# Shaping an antibody against a codling moth glycosyltransferase

The target is beta-1,4-N-acetylgalactosaminyltransferase bre-4-like isoform X1 from Cydia pomonella, possibly just one domain of it. The site consists mainly of loops, flanked by helices, and mixes aromatic with charged side chains.

Target sequence: MKQHMEYGIFIIEQAGTHPFNRGQLMNVGFLESQKMGSWECFIFHDVDLLPLDRRNLYQCGEQPRHLAAAVDTWDFKLPYDNLFGGVTAITLKQFKKVNGFSNRYWGWGGEDDDMFRRLWMMGYRITRYNMSVARYAMLRHSEAVPNPKRIHHLTRTKKKFKEDGLSSLKHVVIKRNLHQLYKHIIVNLKWEVDNIELLYLANMLFGDKL

Starting antibody Fv: VH: QVQLQQSGPELVRPGASVKMSCKASGYTFIGSYMHWVKQRPGQALEWIGMIAVRKSAETLNQKFRGKATLNVDKSSNTAYMQLSSLTSEDSAVYYCARLFQGNFYWGQGTTLTVSS VL: DIQMTQSPASLSASVGETVTITCRASENIMNFLTWYQQKQGKSPQLLVYNANKLAEGVPSRFSGSGSGTQFSLKINSLQPEDFGGYFCQHQLGLISTFGGGTKLEVK

This is the structural model for those sequences.
């Protein structure tokens, strides 16, 4: 049976010229949405995925849920068993317990695998609807200039997650567009560099001052 | 039928670069992940890295940063690996492998010989 | 960093014997452990996935067991075609780690 649920739709847009940081944007979405309501379930959703089966309910359970398990570009099969990307459902309790996503994954890939590791270490196990239900289509993107192979932020070595996540997130909201059906939040993300001096300088330039 | 067809053997001089290919067929290439693995004669497999085809986004084992570069040509369903500044230590068989349902499905390998 | 330690590095056995190869992970990797067979001069072939599930077309004399940090591949009643290399692998998302391998030789 279908349940009636309160919901909010939050679109988080990264401003500036730094590489895309999906994990920080998800953390920002969590923090900013909490300012606007008492949400207990969070659906972290890539914008290029379209659900294909109405039985794929966007709701949380006692365990984290991977909703986008059967994507058409993967021939509706998982590429690997511990995949936790695309569309995921995580409760407030679960997300806080793992300290959210890592802030250190600049560019595509890795932040979802890091989240899987966090969830596993905290005693959670990934759940999925049946593969016949968890079906998505990947929407076609217009072609852009290919990313250069300049850097990849993915590392196979995990740092202490208690120090990297919600507890270390720093962002500057540029604009909040509060529409009737959704909220659109444009943010600058703080680029995490090894140089502490650069970090202080960036914070000073973008911090709130009267 | 799923196939990974790798380019033929390479014989190159120290200090040169080489580019090898892996042509995929029988599955949806654009949404896939292609891995590269090194195996010296009589030795263990070494993971070089992977590329996410849709985003053309590589992830390299730290050991191979500066040595290997991964690319794809989406229109021809072909993955490429370039190795630079070759030495005798780079003489090996190099495999491409498709990650599918948590497992690797391997190409036939490309033999690289670096000879002074 | 997850390290995979495979033992023994080499093993001599006769046709008809039963052998066991082990793989140890430096961290709990649940059941995300794969076994491959690699005959000399050939690419690896999938044998066992998710620690204990036989790949399509693999003879039932092969079996995998274990979870967490300790895993085993058992080959009952060795056949001539079973001699060669064996590797374990852990796949953490898009990052792959291999064991050192085991060379199974005819005595």
């Amino acid at each position: 049976m279908k349940q009636h649920m309160e919901y909010g739709i939050f679109i988080i847009e990264q401003a500036g010229t730094h590489p895309f940081n999906r994990g920080q944007l998800m953390n920002v979405g969590f923090l900013e949405s909490q300012k606007m309501g008492s949400w207990e379930c969070f659906i972290f959703h890539d914008v290029d995925l379209l659900p294909l089966d109405r039985r794929n309910l966007y709701q949380c359970g006692e365990q984290p849920r991977h909703l986008a398990a059967a994507v058409d570009t993967w021939d509706f099969k998982l590429p690997y068993d511990n995949l936790f990307g695309g569309v995921t459902a995580i409760t407030l309790k679960q997300f806080k317990k793992v300290n959210g996503f890592s802030n250190r994954y600049w560019g595509w890939g890795g932040e979802d695998d890091d989240m899987f590791r966090r969830l596993w270490m905290m005693g959670y196990r990934i759940t999925r609807y049946n593969m016949s239900v968890a079906r998505y289509a990947m929407l076609r993107h217009s072609e852009a200039v290919p990313n250069p192979k300049r850097i990849h932020h993915l590392t196979r070595t995990k740092k202490k997650f208690k120090e990297d996540g919600l507890s270390s997130l720093k962002h500057v909201v540029i604009k909040r567009n509060l529409h009737q059906l959704y909220k659109h939040i444009i943010v600058n993300l703080k680029w995490e560099v090894d140089n502490i001096e650069l970090l202080y300088l960036a914070n000073m330039l973008f911090g709130d001052k009267l | 039928q799923v196939q990974l067809q790798q380019s033929g053997p390479e014989l190159v001089r120290p200090g040169a670069s080489v580019k090898m290919s892996c042509k995929a067929s029988g599955y949806t290439f654009i949404g896939s992940y292609m891995h590269w693995v090194k195996q010296r004669p009589g030795q263990a497999l070494e993971w070089i890295g992977m590329i996410a085809v849709r985003k053309s986004a590589e992830t390299l084992n730290q050991k191979f940063r500066g040595k290997a570069t991964l690319n794809v040509d989406k229109s021809s369903n072909t993955a490429y690996m370039q190795l630079s500044s070759l030495t005798s230590e780079d003489s090996a068989v190099y495999y491409c492998a498709r990650l599918f349902q948590g497992n690797f499905y391997w190409g036939q390998g490309t033999t690289l010989t670096v000879s002074s | 960093d997850i390290q995979m330690t495979q033992s023994p590095a080499s093993l001599s056995a006769s046709v008809g014997e039963t052998v066991t190869i082990t793989c140890r992970a430096s961290e709990n990797i649940m059941n995300f452990l794969t076994w491959y067979q690699q005959k000399q001069g050939k690419s690896p072939q999938l044998l066992v996935y998710n620690a204990n599930k036989l790949a399509e077309g693999v003879p039932s004399r092969f079996s995998g067991s274990g979870s967490g940090t300790q895993f085993s591949l058992k080959i009952n009643s060795l056949q001539p075609e079973d001699f060669g290399g064996y590797f374990c692998q852990h796949q953490l998302g898009l990052i792959s780690t291999f064991g050192g391998g085991t060379k199974l030789e005819v005595k």

Binder residues are marked HC (heavy chain) or LC (light chain), and unmarked residues belong to the target. Numbering runs sequentially along each chain. Every structure and outcome here is computed rather than measured. Each mutant is compared with the working design, the best so far.

## 1. HC G31N/Y33T

In CDR-H1, the HC Gly31 backbone hydrogen-bonds to Trp74, while HC Tyr33 packs against Trp74 and Pro79. Does HC G31N/Y33T weaken or strengthen the grip?

It greatly weakens the predicted grip, and no reliable pose emerges. Asparagine may crowd the loop, or threonine may be too small to replace a ring.

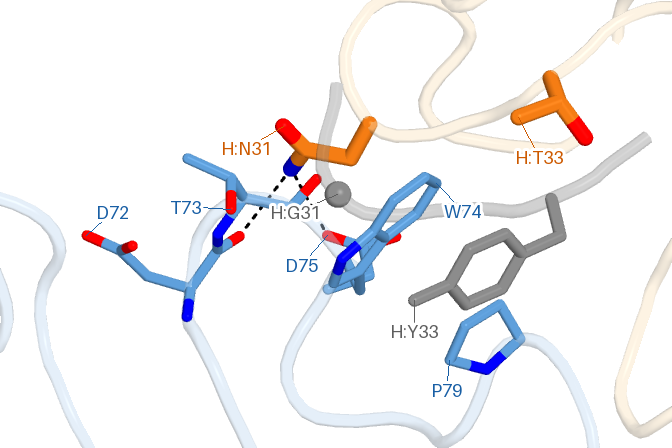
HC G31N/Y33T beside Trp74 and Pro79, with old side chains gray, new ones orange and target residues blue. Only one of the repeated predictions is pictured each time, with dashes for its possible hydrogen bonds; a bond that most other predictions lack is treated as absent in the text.

## 2. HC Y33I/E58N

HC Tyr33 lies against Trp74 and Pro79, while HC Glu58 in CDR-H2 has no steady contact. Is HC Y33I/E58N likely to make the binder stickier?

No, it is predicted to be far less sticky, with no dependable pose. Suspicion falls on the lost ring, since branched isoleucine lacks a flat face, though neither mutation is isolated.

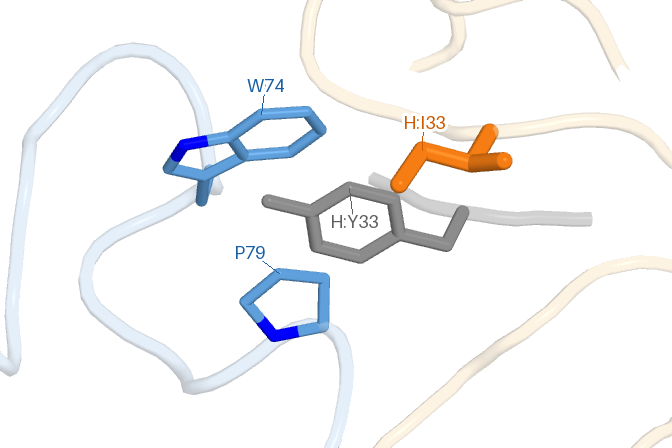
HC Y33I beside Trp74 and Pro79.

## 3. HC L99V and LC N28V

HC Leu99 in CDR-H3 rests on Tyr80, and LC Asn28 in CDR-L1 grazes Trp120. With valine at both, is the binder stronger or weaker?

Much weaker, by prediction, and its placement is uncertain. The shorter HC Val99 may fall short of Tyr80, but the LC mutation could also contribute.

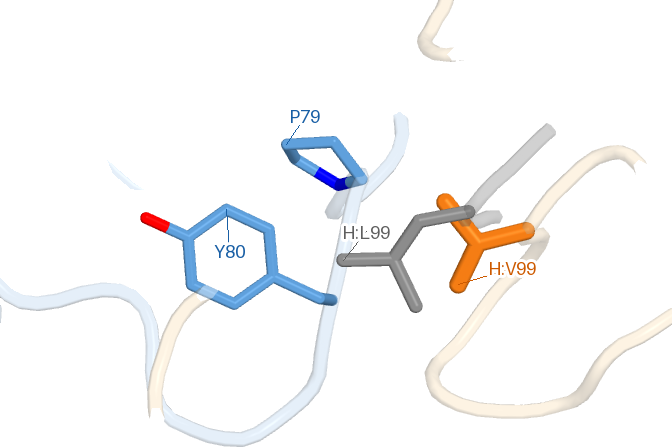
HC L99V beside Pro79 and Tyr80.

## 4. HC Y33F

HC Y33F removes only the hydroxyl from the ring that meets Trp74 and Pro79. What does that do to binding strength?

Predicted strength decreases, and no trustworthy pose remains. The hydroxyl has no identified hydrogen bond to the target, so the contacts do not explain the loss.

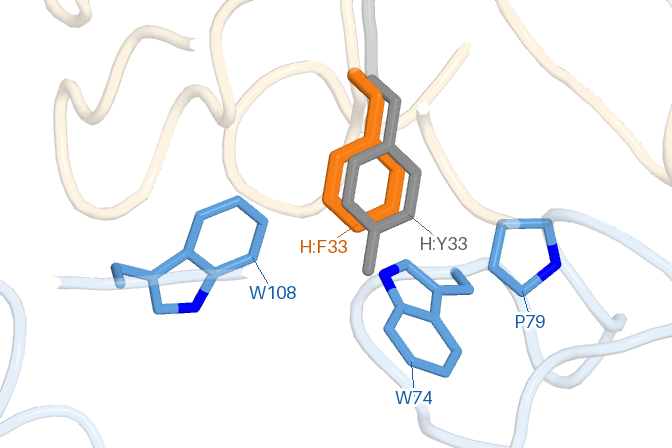
HC Y33F beside Trp74, Pro79 and Trp108.

## 5. HC R54Y and LC L92F

HC Arg54 in CDR-H2 touches Met138, and LC Leu92 in CDR-L3 touches Arg117. Would a mutant with HC R54Y and LC L92F outcompete the working design?

Yes, it is predicted to, and it becomes the working design. HC Tyr54 keeps Met138, adds His141 and hydrogen-bonds to the Leu139 backbone. LC Phe92 packs against Asn82, Asp113 and Phe116. The backbones of LC Gly93 and LC Leu94 gain hydrogen bonds to Arg150, while LC Phe32 loses Asp81. Broad rings probably fill these surfaces better, though the credit cannot be divided.

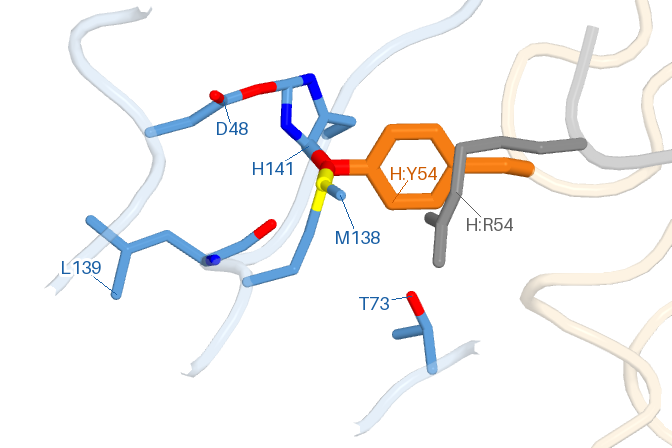
HC R54Y beside Met138, Leu139 and His141.

## 6. LC M30F/F92L

LC Met30 contacts Phe116 and Trp120, and LC Phe92 covers Asn82, Asp113 and Phe116. Is binding lost with LC M30F/F92L?

Yes, predicted binding declines, so the mutant is dropped. LC Phe30 touches only Trp120, and LC Leu92 returns to Arg117. Both backbone bonds to Arg150 disappear, as does LC Asn28's contact with Trp120. Neither new side chain covers Phe116, a plausible cause.

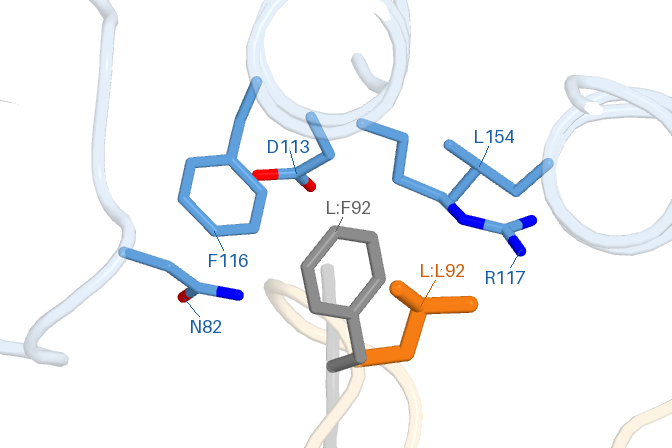
LC F92L beside Asn82, Asp113, Phe116 and Arg117.

## 7. HC R98Q and LC F32Y

HC Arg98 in CDR-H3 brushes Asp75, and LC Phe32 in CDR-L1 sits against Asn82 and Phe116. Do HC R98Q and LC F32Y loosen or tighten the grip?

They loosen the modelled grip sharply, leaving no credible pose. Glutamine gives up a positive charge near Asp75, and the added hydroxyl may not fit. Either could be responsible.

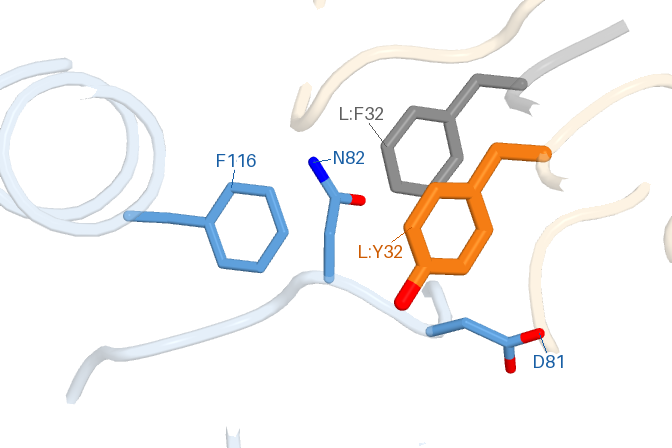
LC F32Y beside Asp81, Asn82 and Phe116.

## 8. HC S56D

HC Ser56 in CDR-H2 packs against Glu143. Should HC S56D make the binder stickier?

No, it is expected to be less sticky. The pose shifts, and HC Asp56 only grazes Lys149. HC Trp47 loses Ile151, HC Lys55 loses its packing on Ala144, and HC Thr59 loses its hydrogen bond to Arg150. Repulsion between the new carboxylate and Glu143 is a likely trigger.

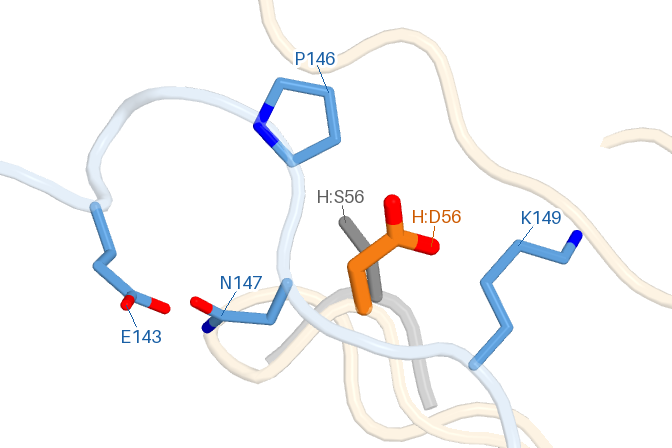
HC S56D beside Glu143, Pro146 and Lys149.

## 9. HC E58I and LC E27Y

HC Glu58 now skims Pro146, and LC Glu27 in CDR-L1 skims Arg117 and Thr155. Do HC E58I and LC E27Y give a stronger or weaker binder?

Neither: the mutant is predicted to be about on par, and the working design stays. HC Ile58 brushes Ile151, LC Tyr27 brushes Arg117, and LC Gly93 loses its bond to Arg150. Both positions seem too peripheral to matter much.

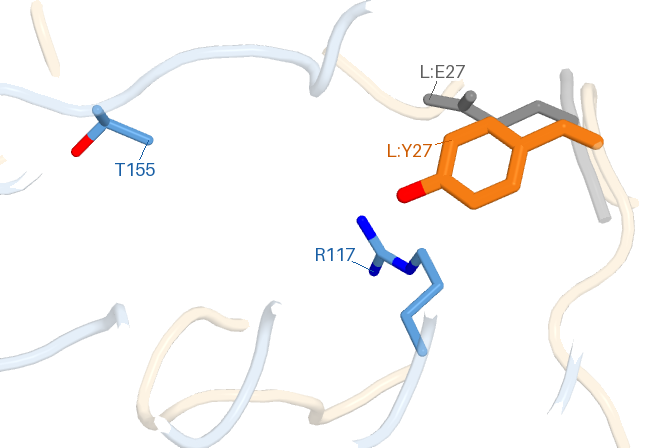
LC E27Y beside Arg117 and Thr155.

## 10. HC Y33M

In the working design, HC Tyr33 lies against Pro79, Tyr80 and Trp108. How does HC Y33M affect binding strength?

Predicted strength falls steeply, with no convincing pose. Methionine is hydrophobic, but its flexible chain probably cannot replace a rigid face among these rings.

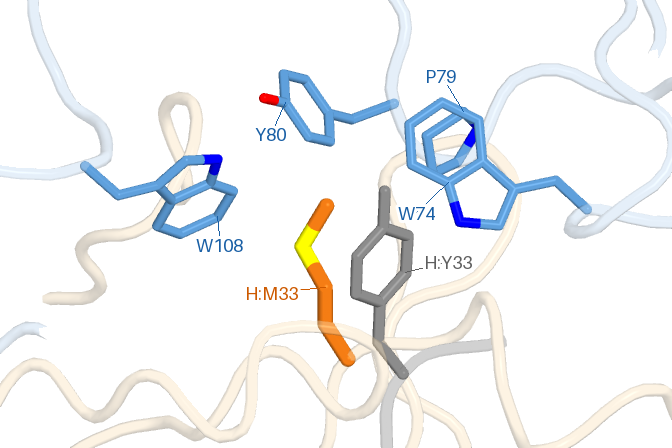
HC Y33M beside Pro79, Tyr80 and Trp108.

## 11. HC Y33W and LC F32N

HC Tyr33 meets Pro79, Tyr80 and Trp108, while LC Phe32 meets Asn82 and Phe116. Would a mutant with HC Y33W and LC F32N outcompete the working design?

No, it is predicted to lose by a wide margin, and its pose is unresolved. Tryptophan may be too bulky, or small, polar asparagine may leave Phe116 uncovered.

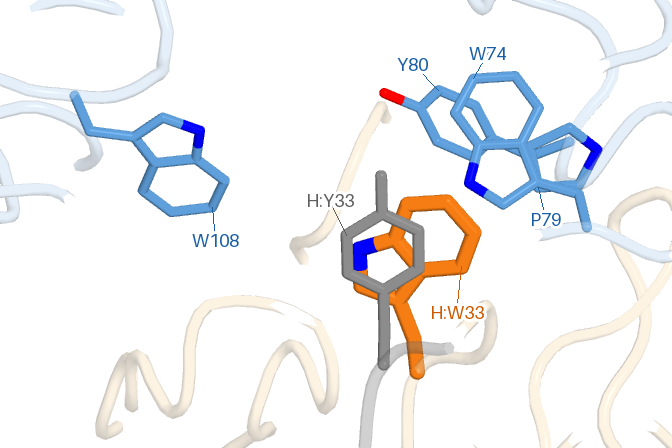
HC Y33W beside Trp74, Pro79, Tyr80 and Trp108.

## 12. HC K55L

HC Lys55 in CDR-H2 packs against Trp108 and Ala144, with a backbone-to-backbone hydrogen bond to the latter. Does HC K55L cost any binding?

Yes, computed binding declines. HC Leu55 keeps only Trp108. HC Gln101 loses its backbone bond to Leu78, and both CDR-L3 bonds to Arg150 go. New contacts, from HC Thr28 to Asp75 and LC Gly93 to Asn82, do not compensate. Because backbone bonds break, branched leucine probably alters how the loops sit.

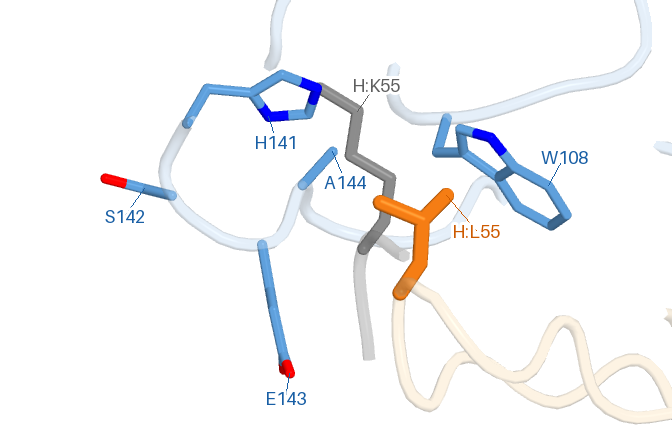
HC K55L beside Trp108, Glu143 and Ala144.

## 13. HC Y33F

HC Y33F returns, now alongside HC Tyr54 and LC Phe92, replacing a tyrosine that touches Pro79, Tyr80 and Trp108. Does it weaken or strengthen the grip?

It strengthens the predicted grip, and this mutant becomes the working design. HC Phe33 packs against Trp74, Pro79 and Tyr80. HC Tyr54 gains Trp74 and HC Ile30 gains His141, while LC Asn28 loses Trp120. The same mutation hurt earlier, so its value depends on context. Perhaps the rings added since then seat the binder so that phenylalanine can settle against Trp74.

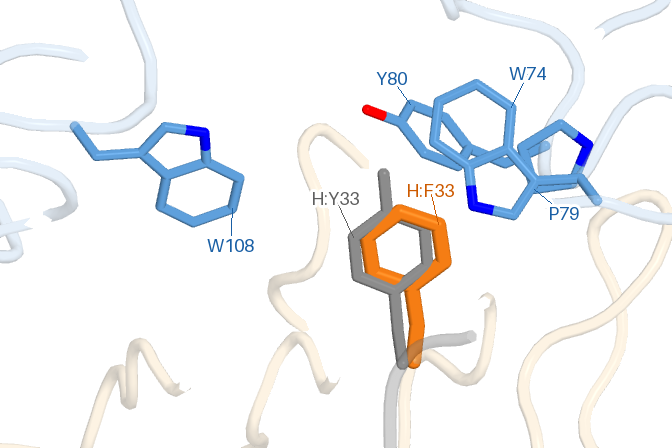
HC Y33F beside Trp74, Pro79, Tyr80 and Trp108.

## 14. HC G31D/Y54E

HC Gly31 bonds to Trp74 through its backbone, and HC Tyr54 spans Thr73, Trp74, Trp108, Met138 and His141. Is HC G31D/Y54E likely to be stickier?

No, it is predicted to be far less sticky, has no reliable pose and is dropped. Putting carboxylates against a largely aromatic surface is probably costly, as is losing the ring, but the mutations are not separated.

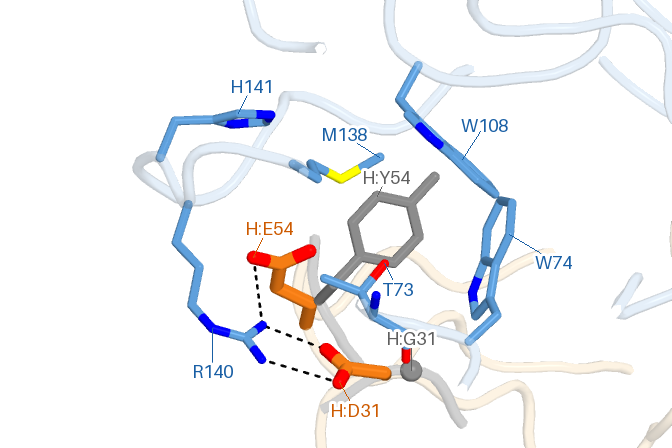
HC G31D/Y54E beside Thr73, Trp74, Trp108, Met138 and His141.

## What the target wants

The best design carries HC Y33F/R54Y and LC L92F. It is predicted to bind far better than the start, with moderate confidence in its interface.

Final sequence: VH: QVQLQQSGPELVRPGASVKMSCKASGYTFIGSFMHWVKQRPGQALEWIGMIAVYKSAETLNQKFRGKATLNVDKSSNTAYMQLSSLTSEDSAVYYCARLFQGNFYWGQGTTLTVSS VL: DIQMTQSPASLSASVGETVTITCRASENIMNFLTWYQQKQGKSPQLLVYNANKLAEGVPSRFSGSGSGTQFSLKINSLQPEDFGGYFCQHQFGLISTFGGGTKLEVK

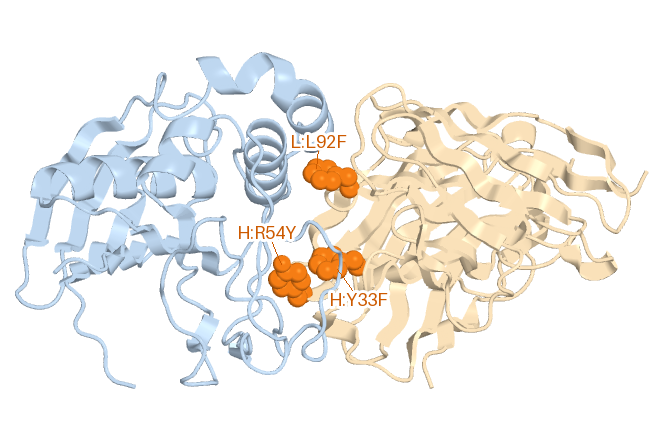
The final complex, with the target pale blue, the binder pale orange and side chains that differ from the start as orange spheres.

The predictions favor aromatic rings at HC 33 against Trp74, Pro79 and Tyr80, at HC 54 among Trp74, Trp108, Met138 and His141, and at LC 92 against Phe116. At HC 33, phenylalanine beats tyrosine only with the other two rings present.

They also favor keeping HC Lys55 against Ala144 and a small, neutral HC Ser56 beside Glu143. Evidence from paired mutations supports HC Gly31, HC Leu99 on Tyr80, and LC Met30 and LC Phe32 on Phe116. Backbone hydrogen bonds complete the interface, from CDR-H3 to Leu78 and Pro79 and from CDR-L3 to Asn82 and Arg150.

HC 58 and LC 27 appear tolerant of change. The predictions argue against a non-aromatic side chain at HC 33, an acid at HC 56 and, less certainly, acids at HC 31 and HC 54.